# Minibinder design against a Methanomassiliicoccales zinc ribbon domain-containing protein

Target sequence: MTVGYVRFFVCEKCGKRIELAWGMSYLYGWGNTELLERIDSGKYGRKAKEVRGSHQEALCHLEDHPFICRCGHIEDCKSLVMISNDLSKPEVYYSSEHMCPVCNKRMRPLKESDEIRCPGCGGEMEEDLKSMIIID

Starting binder: QLTFYEISFLLSILVDFARRLNPAPYEVYFEGGRRRYRISAEGFKEVIEIFADELSEELKEMFEELYKYFFER

Co-folded model of the target and the binder:
Amino acid sequence: MTVGYVRFFVCEKCGKRIELAWGMSYLYGWGNTELLERIDSGKYGRKAKEVRGSHQEALCHLEDHPFICRCGHIEDCKSLVMISNDLSKPEVYYSSEHMCPVCNKRMRPLKESDEIRCPGCGGEMEEDLKSMIIID
Amino acid sequence: QLTFYEISFLLSILVDFARRLNPAPYEVYFEGGRRRYRISAEGFKEVIEIFADELSEELKEMFEELYKYFFER
């Protein structure tokens, strides 16, 4: 439960390639007592501590996940996430906030339905499906 | 449709199965200080076929969806 993956996108107009990554943290996956101690001590902020206090049953982990801004900026972010124990339809109790470095607005997690635009020229991006890349 | 968490779970199983094979049906390289596995569509199918008897019907169906997620999007 500690592996991640990447997806590759290539701009149809200028050929720029970007890589986006998903994955649970090797060190701070579910059941990690050091992570729980860090949350409870407030190292991830007061809100995270309060949410864990209200949801002692929550699965807690760090993860890499791409985030997207309304301005079109996209980047991989490392987030603390707390979810219910229903992995087919998890309820998210907490997720780290990430501010866009370009426009300073709150970003959101990238969804499968989102359209990705080239950061260099604004062209459409096409996914490269030639192989599966797993990060361990 | 698989959730992110289901994908992560299935990938862990896939890698565990694949590394038991000799030769393992993947290429290994390092980037950014982390190990990466490159697995082809054919390699994916080989691993699942060889280890099919260790999979429940539910897991078999989930690996079919995982294959589509990575190779047939």
């Amino acid at each position: 439960m500690t592996v991640g993956y990447v997806r590759f996108f290539v701009c149809e107009k200028c050929g720029k390639r970007i890589e986006l990554a998903w994955g649970m943290s090797y060190l701070y996956g579910w059941g990690n007592t050091e992570l729980l101690e860090r949350i409870d001590s407030g190292k991830y902020g007061r809100k995270a501590k309060e949410v864990r206090g209200s949801h002692q049953e929550a699965l807690c982990h760090l993860e890499d996940h791409p985030f997207i801004c309304r301005c079109g900026h996209i980047e991989d972010c490392k987030s603390l996430v707390m979810i219910s124990n229903d992995l087919s339809k998890p309820e998210v109790y907490y997720s780290s906030e990430h501010m866009c470095p370009v426009c300073n607005k709150r970003m959101r997690p990238l969804k499968e339905s989102d359209e990705i635009r080239c950061p260099g020229c604004g062209g459409e991006m096409e996914e490269d499906l030639k192989s599966m890349i797993i990060i361990d | 449709q698989l959730t992110f968490y289901e994908i992560s779970f299935l990938l862990s199983i896939l890698v565990d199965f694949a590394r038991r094979l000799n030769p393992a049906p993947y290429e290994v390289y390092f980037e950014g200080g982390r190990r990466r596995y490159r697995i082809s569509a054919e390699g994916f199918k080989e691993v699942i076929e060889i280890f099919a008897d260790e999979l429940s019907e539910e897991l078999k169906e989930m690996f079919e969806e995982l294959y589509k997620y990575f190779f047939e999007r």

All structures here are computed, as is every judgment that a swap strengthens, weakens or preserves binding; nothing was measured.

## 1. Arg19 to Gly

Arg19, in the binder's first helix, forms a salt bridge with target Asp136. Once glycine replaces it, predicted affinity is about unchanged, and the starting design remains the parent. Gly19 has no steady contact, so the bridge appears dispensable.

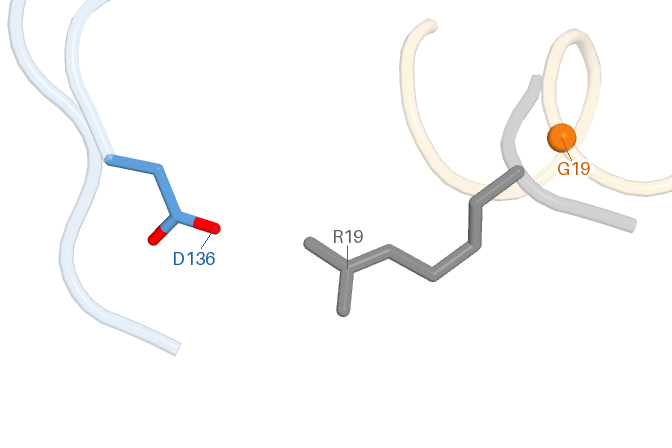
Arg19 to Gly near target Asp136, with the old side chain gray, the new one orange and target residues blue. Only one of the repeated predictions is pictured each time, with dashes for its possible hydrogen bonds; some don't hold up in repeat predictions, and the text doesn't count them.

## 2. Ser8 to Met, Arg38 to Leu

Binder Ser8, in the first helix, hydrogen-bonds to the backbone of target Val3, while second-strand Arg38 lies against target Ser131 and Ile133. Given both swaps, the binder is predicted to bind better, and this mutant becomes the parent.

Met8 reaches target Met1, Val3, Tyr5, Gly23 and Met24, and Leu38 keeps arginine's partners. Filling a largely nonpolar patch plausibly outweighs the lost hydrogen bond, though either swap could be responsible.

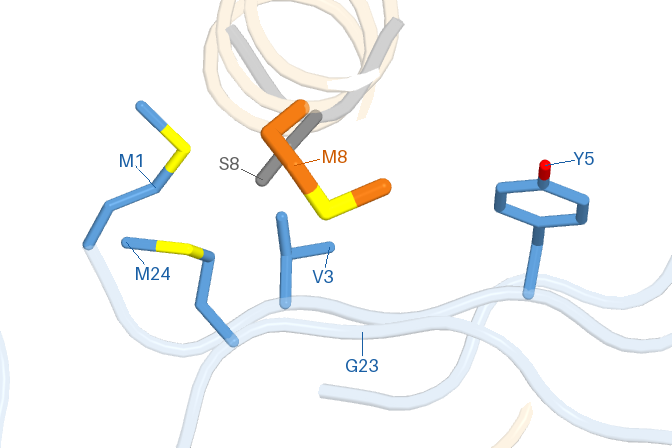
Ser8 to Met among target Met1, Val3, Tyr5, Gly23 and Met24.

## 3. Arg34 to Lys

Arg34, on the binder's second strand, rests on target Ile135. The lysine mutant, modelled with the target, seems no different as a binder, so the parent stays. Lys34 keeps that contact, probably because it too is long and positively charged.

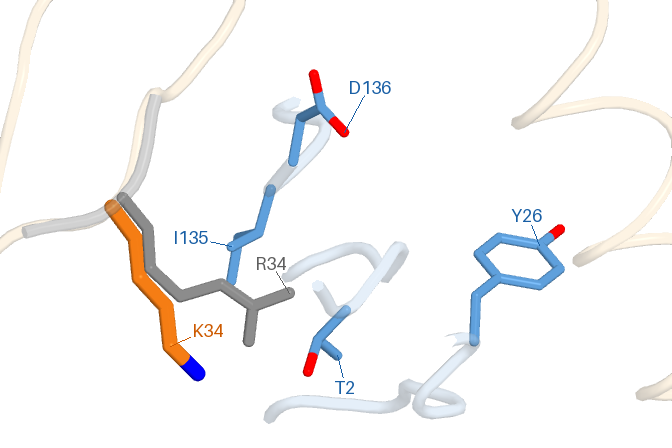
Arg34 to Lys beside target Thr2, Tyr26, Ile135 and Asp136.

## 4. Arg36 to Glu, Leu38 to Gly, Arg73 to Leu

Binder Arg36 pairs with target Glu19 and covers Ile133 and Ile135; Leu38 meets target Ser131 and Ile133. The binder's terminal Arg73 pairs with target Glu127 and touches Arg7 and Leu129. With these swaps in place, predicted affinity is far lower, and the parent is kept.

Both salt bridges disappear, and Gly38 only grazes target Met132. Lost charge pairing and glycine's poor support for a strand could both contribute.

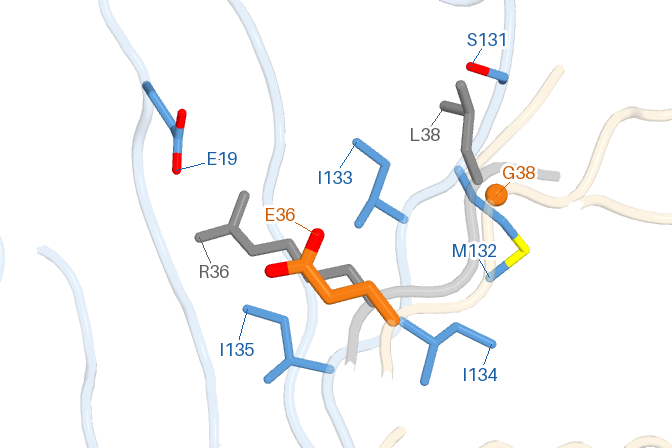
Arg36 to Glu and Leu38 to Gly near target Glu19 and Ser131 through Ile135.

## 5. Gln1 to Glu, Leu11 to Tyr

Binder Gln1 has no steady partner, whereas Leu11, in the first helix, nestles against target Val3, Tyr5 and Ile134. Given this pair, the binder is expected to bind far worse, so the parent stands.

Glu1 brushes target Glu112, a like charge. Tyr11 hydrogen-bonds to the backbone of target Gly4 and keeps Ile134, but trades Val3 and Tyr5 for Gly4 and Met132. The ring may be too bulky for leucine's site.

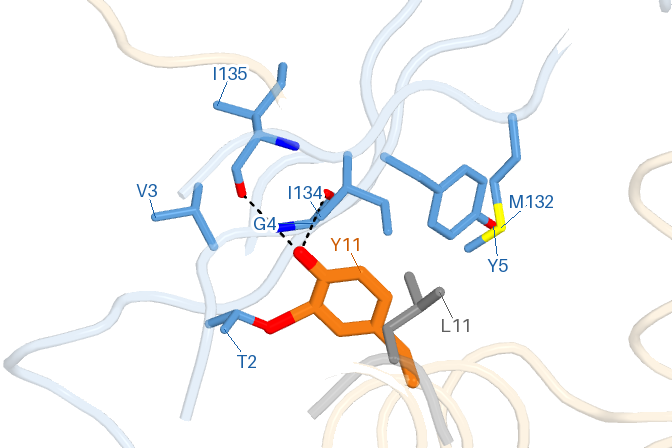
Leu11 to Tyr near target Val3, Gly4, Tyr5, Met132 and Ile134.

## 6. Phe70 to Met, Phe71 to Tyr, Arg73 to His

In the binder's third helix, Phe70 touches target Tyr5 and Met132, and Phe71 touches target Ser131 and Met132. Binder Arg73 bridges to target Glu127. The modelled mutant appears a far weaker binder and is set aside.

Met70 and Tyr71 keep the same partners, and His73 hydrogen-bonds to target Arg7 and Glu127. These contacts do not explain so large a drop.

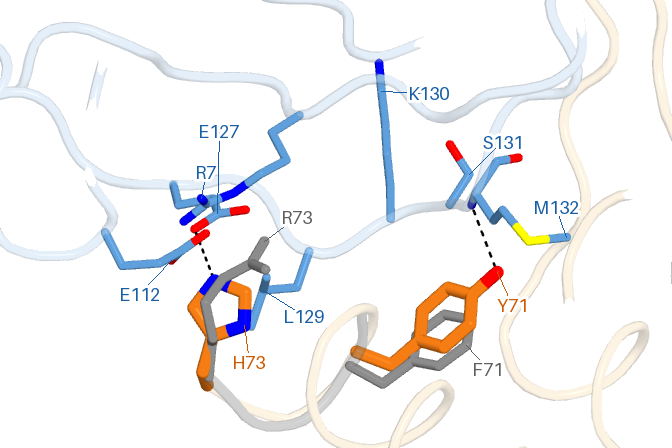
Arg73 to His and Phe71 to Tyr near target Arg7, Glu127, Ser131 and Met132.

## 7. Ile7 to Val, Ile39 to Leu

Binder Ile7, in the first helix, contacts target Tyr5, and second-strand Ile39 pairs backbone to backbone with target Met132. Once both are swapped, computed affinity is about the same, and the parent stays. These contacts survive, suggesting that similar aliphatic side chains suffice.

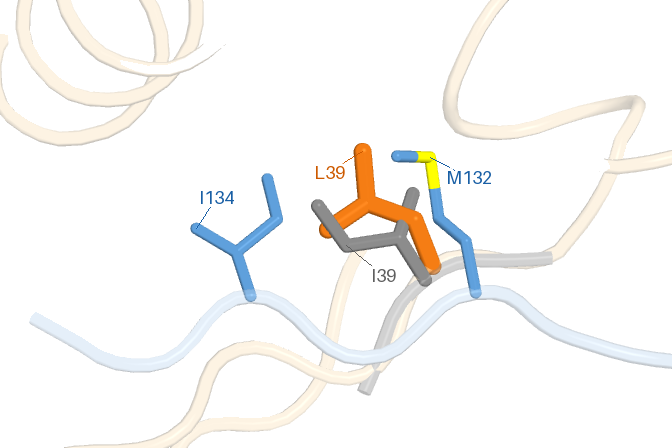
Ile39 to Leu beside target Met132 and Ile134.

## 8. Arg35 to Val, Phe71 to Leu

Binder Arg35 makes a backbone hydrogen bond with target Asp136, and Phe71 lies on target Ser131 and Met132. Given these swaps, the binder is predicted to bind worse, and the parent is retained.

Both new residues keep those contacts, although binder Leu38 loses target Ser131. Leucine may fill the site less well than a ring, but Val35 cannot be excluded.

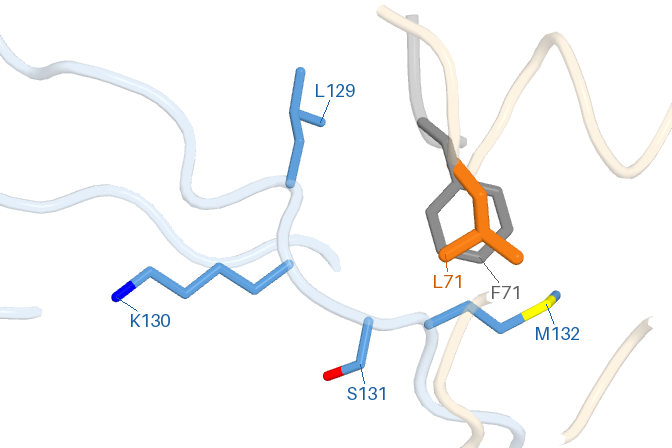
Phe71 to Leu near target Leu129, Lys130, Ser131 and Met132.

## 9. Phe4 to Leu, Leu38 to Glu, Ser40 to Met

Phe4, in the binder's first helix, sits against target Trp22, Gly23, Met24 and Glu63. Binder Leu38 touches target Ser131 and Ile133, and Ser40 skims target Lys130 and Ser131. In the model, this mutant seems a far weaker binder and is dropped.

It has no reliable placement on the target, so its contacts cannot be read. Removing the ring and putting charge beside target Ile133 are both plausible causes.

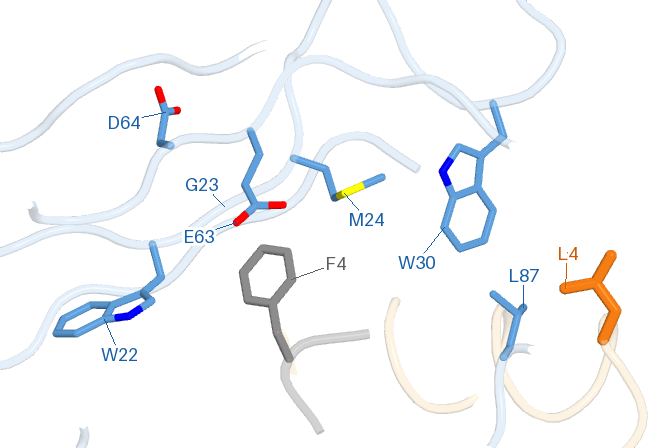
Phe4 to Leu, with the mutant laid onto the parent's pose, near target Trp22, Gly23, Met24 and Glu63.

## 10. Phe70 to Leu

Binder Phe70 contacts target Tyr5 and Met132. Once leucine is there, predicted affinity is higher, and this mutant becomes the parent.

Leu70 keeps both partners. Elsewhere, binder Arg34 gains a hydrogen bond to the backbone of target Thr2, Leu38 reaches target Phe8, and Arg36 loses its bridge to target Glu19. A compact, branched side chain may let the binder settle more comfortably.

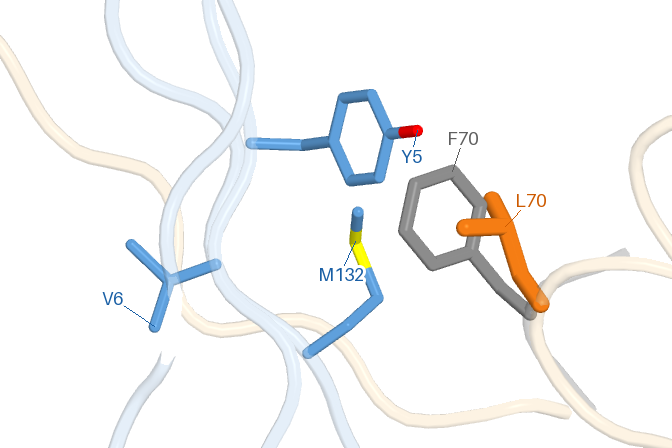
Phe70 to Leu beside target Tyr5, Val6 and Met132.

## 11. Thr3 to Asn, Phe9 to Tyr, Val15 to Ala

Binder Thr3 has no steady contact in this parent. In the first helix, Phe9 grazes target Met1 and Val15 touches target Asp136. Given all three swaps, the binder is expected to bind better, and they are carried forward.

Asn3 hydrogen-bonds to the backbone of target Leu87 and Ser88, while Tyr9 and Ala15 keep the old contacts. Binder Tyr37 gains a hydrogen bond to target Asp136, perhaps because alanine leaves room. The credit cannot be divided.

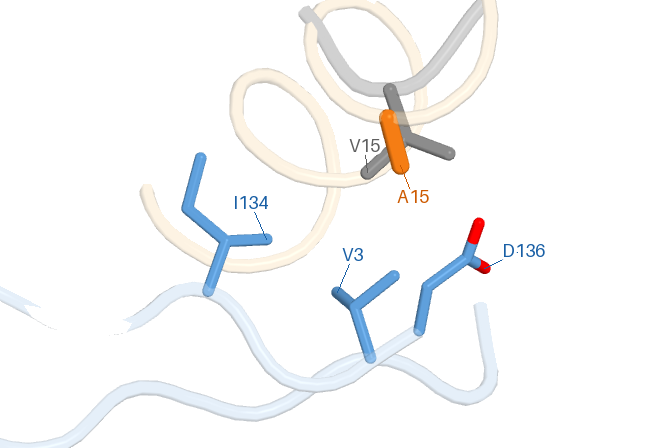
Val15 to Ala near target Val3, Ile134 and Asp136.

## 12. Phe71 to Tyr

Binder Phe71 rests on target Ser131 and Met132. The modelled tyrosine mutant seems to bind about equally well, so the parent stays. Tyr71 keeps both contacts, suggesting that the ring matters and the hydroxyl is merely tolerated.

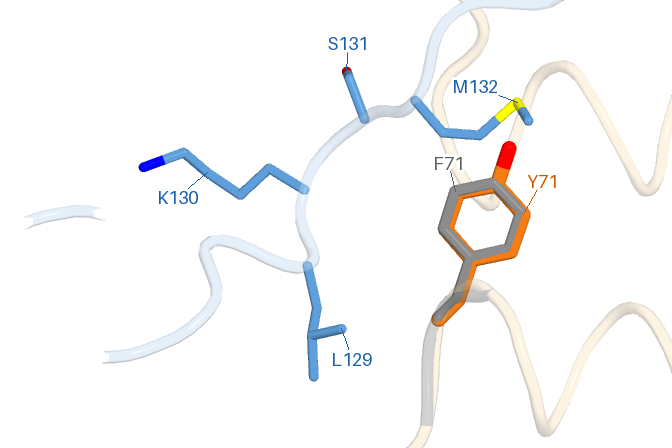
Phe71 to Tyr near target Leu129, Lys130, Ser131 and Met132.

## 13. Glu6 to Lys, Phe71 to Val

Glu6, in the binder's first helix, brushes target Ser88, while Phe71 covers target Ser131 and Met132. With both swaps in the sequence, predicted affinity is far lower, and the parent stands.

Lys6 has no steady partner, Val71 only skims target Leu129 and Ser131, and the binder shifts position. Valine is probably too short to reach target Met132, though the charge reversal may also matter.

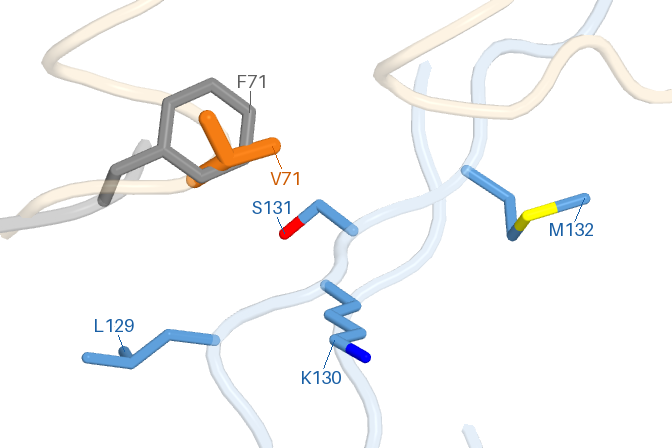
Phe71 to Val near target Leu129, Lys130, Ser131 and Met132.

## 14. Ile39 to Val, Phe71 to Ile

Binder Ile39 pairs with the backbone of target Met132 and touches Ile134; Phe71 meets target Ser131 and Met132. Given these swaps, the binder is predicted to bind far worse, and neither is kept.

The binder again shifts. Val39 loses the backbone bond and touches target Ile133, while Ile71 hardly reaches target Ser131. Every mutant with leucine, valine or isoleucine at 71 has fared worse, which points to the ring, though each carries another swap.

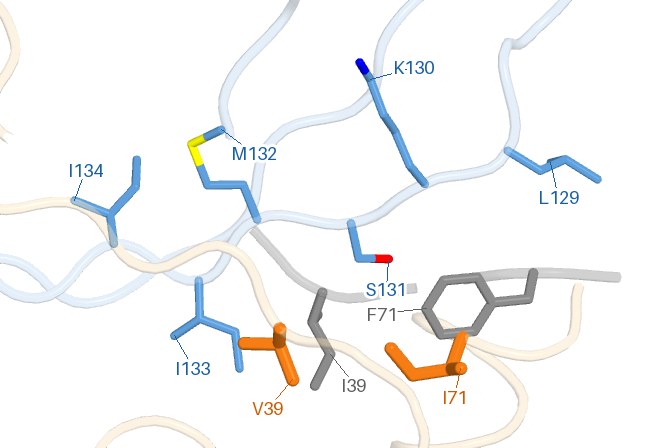
Ile39 to Val and Phe71 to Ile along target Leu129 through Ile134.

## 15. Arg73 to His

In this parent, binder Arg73 only grazes target Leu129. The histidine mutant, as modelled, seems no different in binding, and the parent stays.

His73 hydrogen-bonds to target Arg7 and Glu127 without evident benefit. Since Tyr71 is also neutral alone, the loss in mutant 6 may stem from Met70 or the combination, although that parent was different.

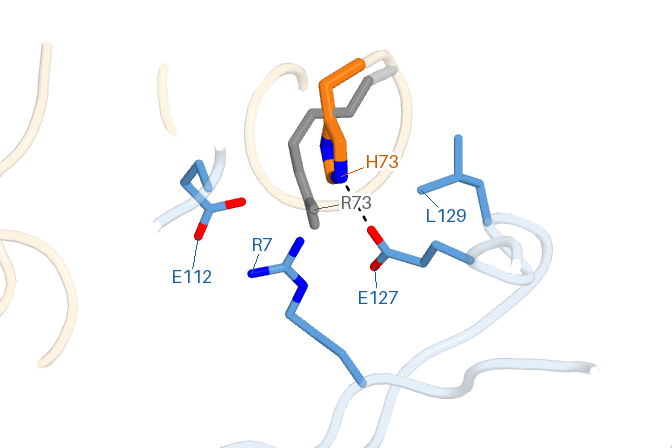
Arg73 to His near target Arg7, Glu112, Glu127 and Leu129.

## 16. Arg35 to Met, Ile39 to Leu

Binder Arg35 and Ile39 make backbone hydrogen bonds with target Asp136 and Met132, respectively. Once both are swapped, expected affinity is about unchanged, and the parent is retained. Both bonds persist, and Leu39 still touches target Ile134. Position 35 apparently needs no charge, as befits a backbone contact.

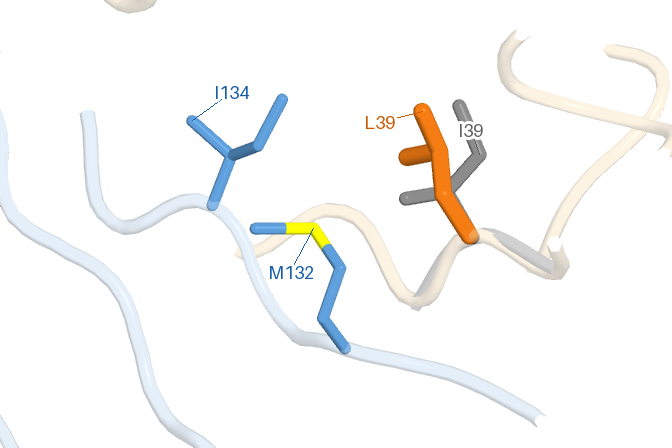
Ile39 to Leu against target Met132 and Ile134.

## 17. Arg34 to Tyr, Tyr37 to Arg

Binder Arg34 hydrogen-bonds to the backbone of target Thr2 and touches Tyr26 and Ile135. Binder Tyr37, on the same strand, covers target Ile134 and Asp136, hydrogen-bonding to both. Given these swaps, the binder is predicted to bind worse, so the parent stays.

Tyr34 retains only target Ile135. Arg37 keeps the backbone bond to target Ile134 and forms a salt bridge with Asp136, which seemingly cannot repay the contacts lost at the two positions.

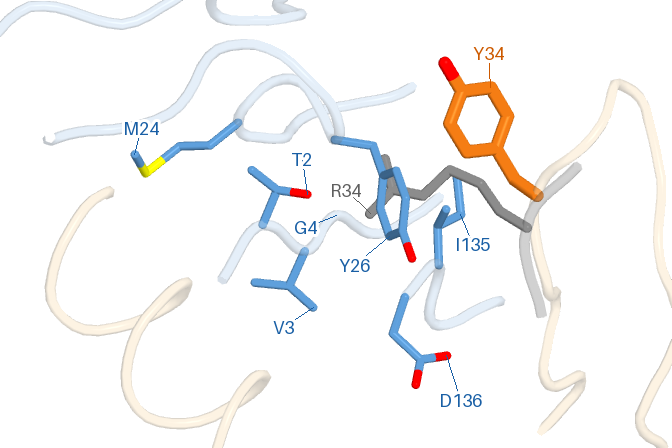
Arg34 to Tyr near target Thr2, Tyr26, Ile135 and Asp136.

## 18. Tyr9 to Glu, Leu11 to Pro, Arg73 to Tyr

Binder Tyr9 and Arg73 skim target Met1 and Leu129, respectively, while Leu11 sits against target Val3, Tyr5 and Ile134. The modelled mutant appears a far weaker binder and is discarded. No dependable pose emerges. Proline is the likeliest cause, since it would disrupt the first helix and remove leucine's packing.

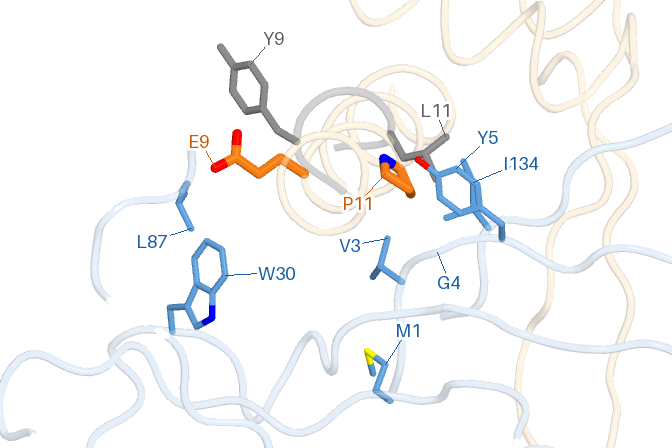
Leu11 to Pro and Tyr9 to Glu near target Met1, Val3, Tyr5 and Ile134.

## 19. Phe4 to Asp, Leu11 to Trp, Ile39 to Tyr

Binder Phe4 touches target Trp22, Gly23, Met24 and Glu63; Leu11 touches target Val3, Tyr5 and Ile134; and Ile39 pairs with target Met132. Once all three are swapped, predicted affinity is far lower, and the parent is kept.

Asp4 has no steady contact, Trp11 trades target Ile134 for Gly4 and Met132, and Tyr39 keeps isoleucine's contacts. Losing the ring at 4 and crowding position 11 are the likelier causes.

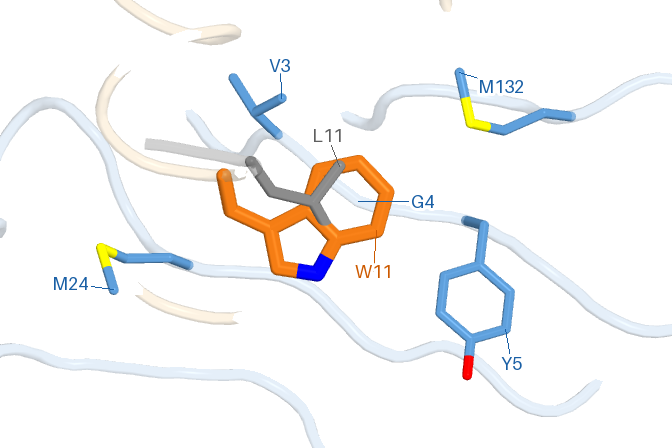
Leu11 to Trp, with the parent laid onto the mutant's pose, near target Val3, Gly4, Tyr5, Met24 and Met132.

## What the target wants

The best design is mutant 11, carrying Asn3, Met8, Tyr9, Ala15, Leu38 and Leu70. It is predicted to bind far better than the starting design, with a confidently modelled interface.

Final binder: QLNFYEIMYLLSILADFARRLNPAPYEVYFEGGRRRYLISAEGFKEVIEIFADELSEELKEMFEELYKYLFER

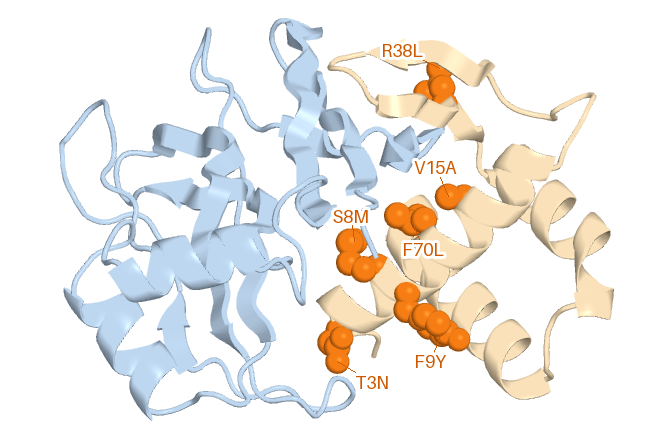
The final complex, with the target pale blue, the binder pale orange and side chains that differ from the start as orange spheres.

The predictions favor a binder whose second strand pairs with target Met132, Ile134 and Asp136 through the backbones of residues 39, 37 and 35. On that strand they favor arginine or lysine at 34, tyrosine at 37, leucine at 38, and isoleucine or leucine at 39.

In the binder's first helix, they favor Phe4 against target Trp22 through Met24, with Met8 and Leu11 over target Val3 and Tyr5. Just ahead of that helix, Asn3 suits the backbone of target Leu87 and Ser88. Around target Met132, they favor leucine at binder position 70 and an aromatic ring at 71. Binder Tyr5 and Tyr69 also contribute contacts but were never varied.

The predictions disfavor smaller aliphatic residues at binder position 71, rings or proline at 11, glycine or glutamate at 38, and loss of Phe4, although all these were tested alongside other swaps. Peripheral polar contacts, such as those at binder positions 19 and 73, appear to matter less than snug nonpolar packing and intact strand pairing.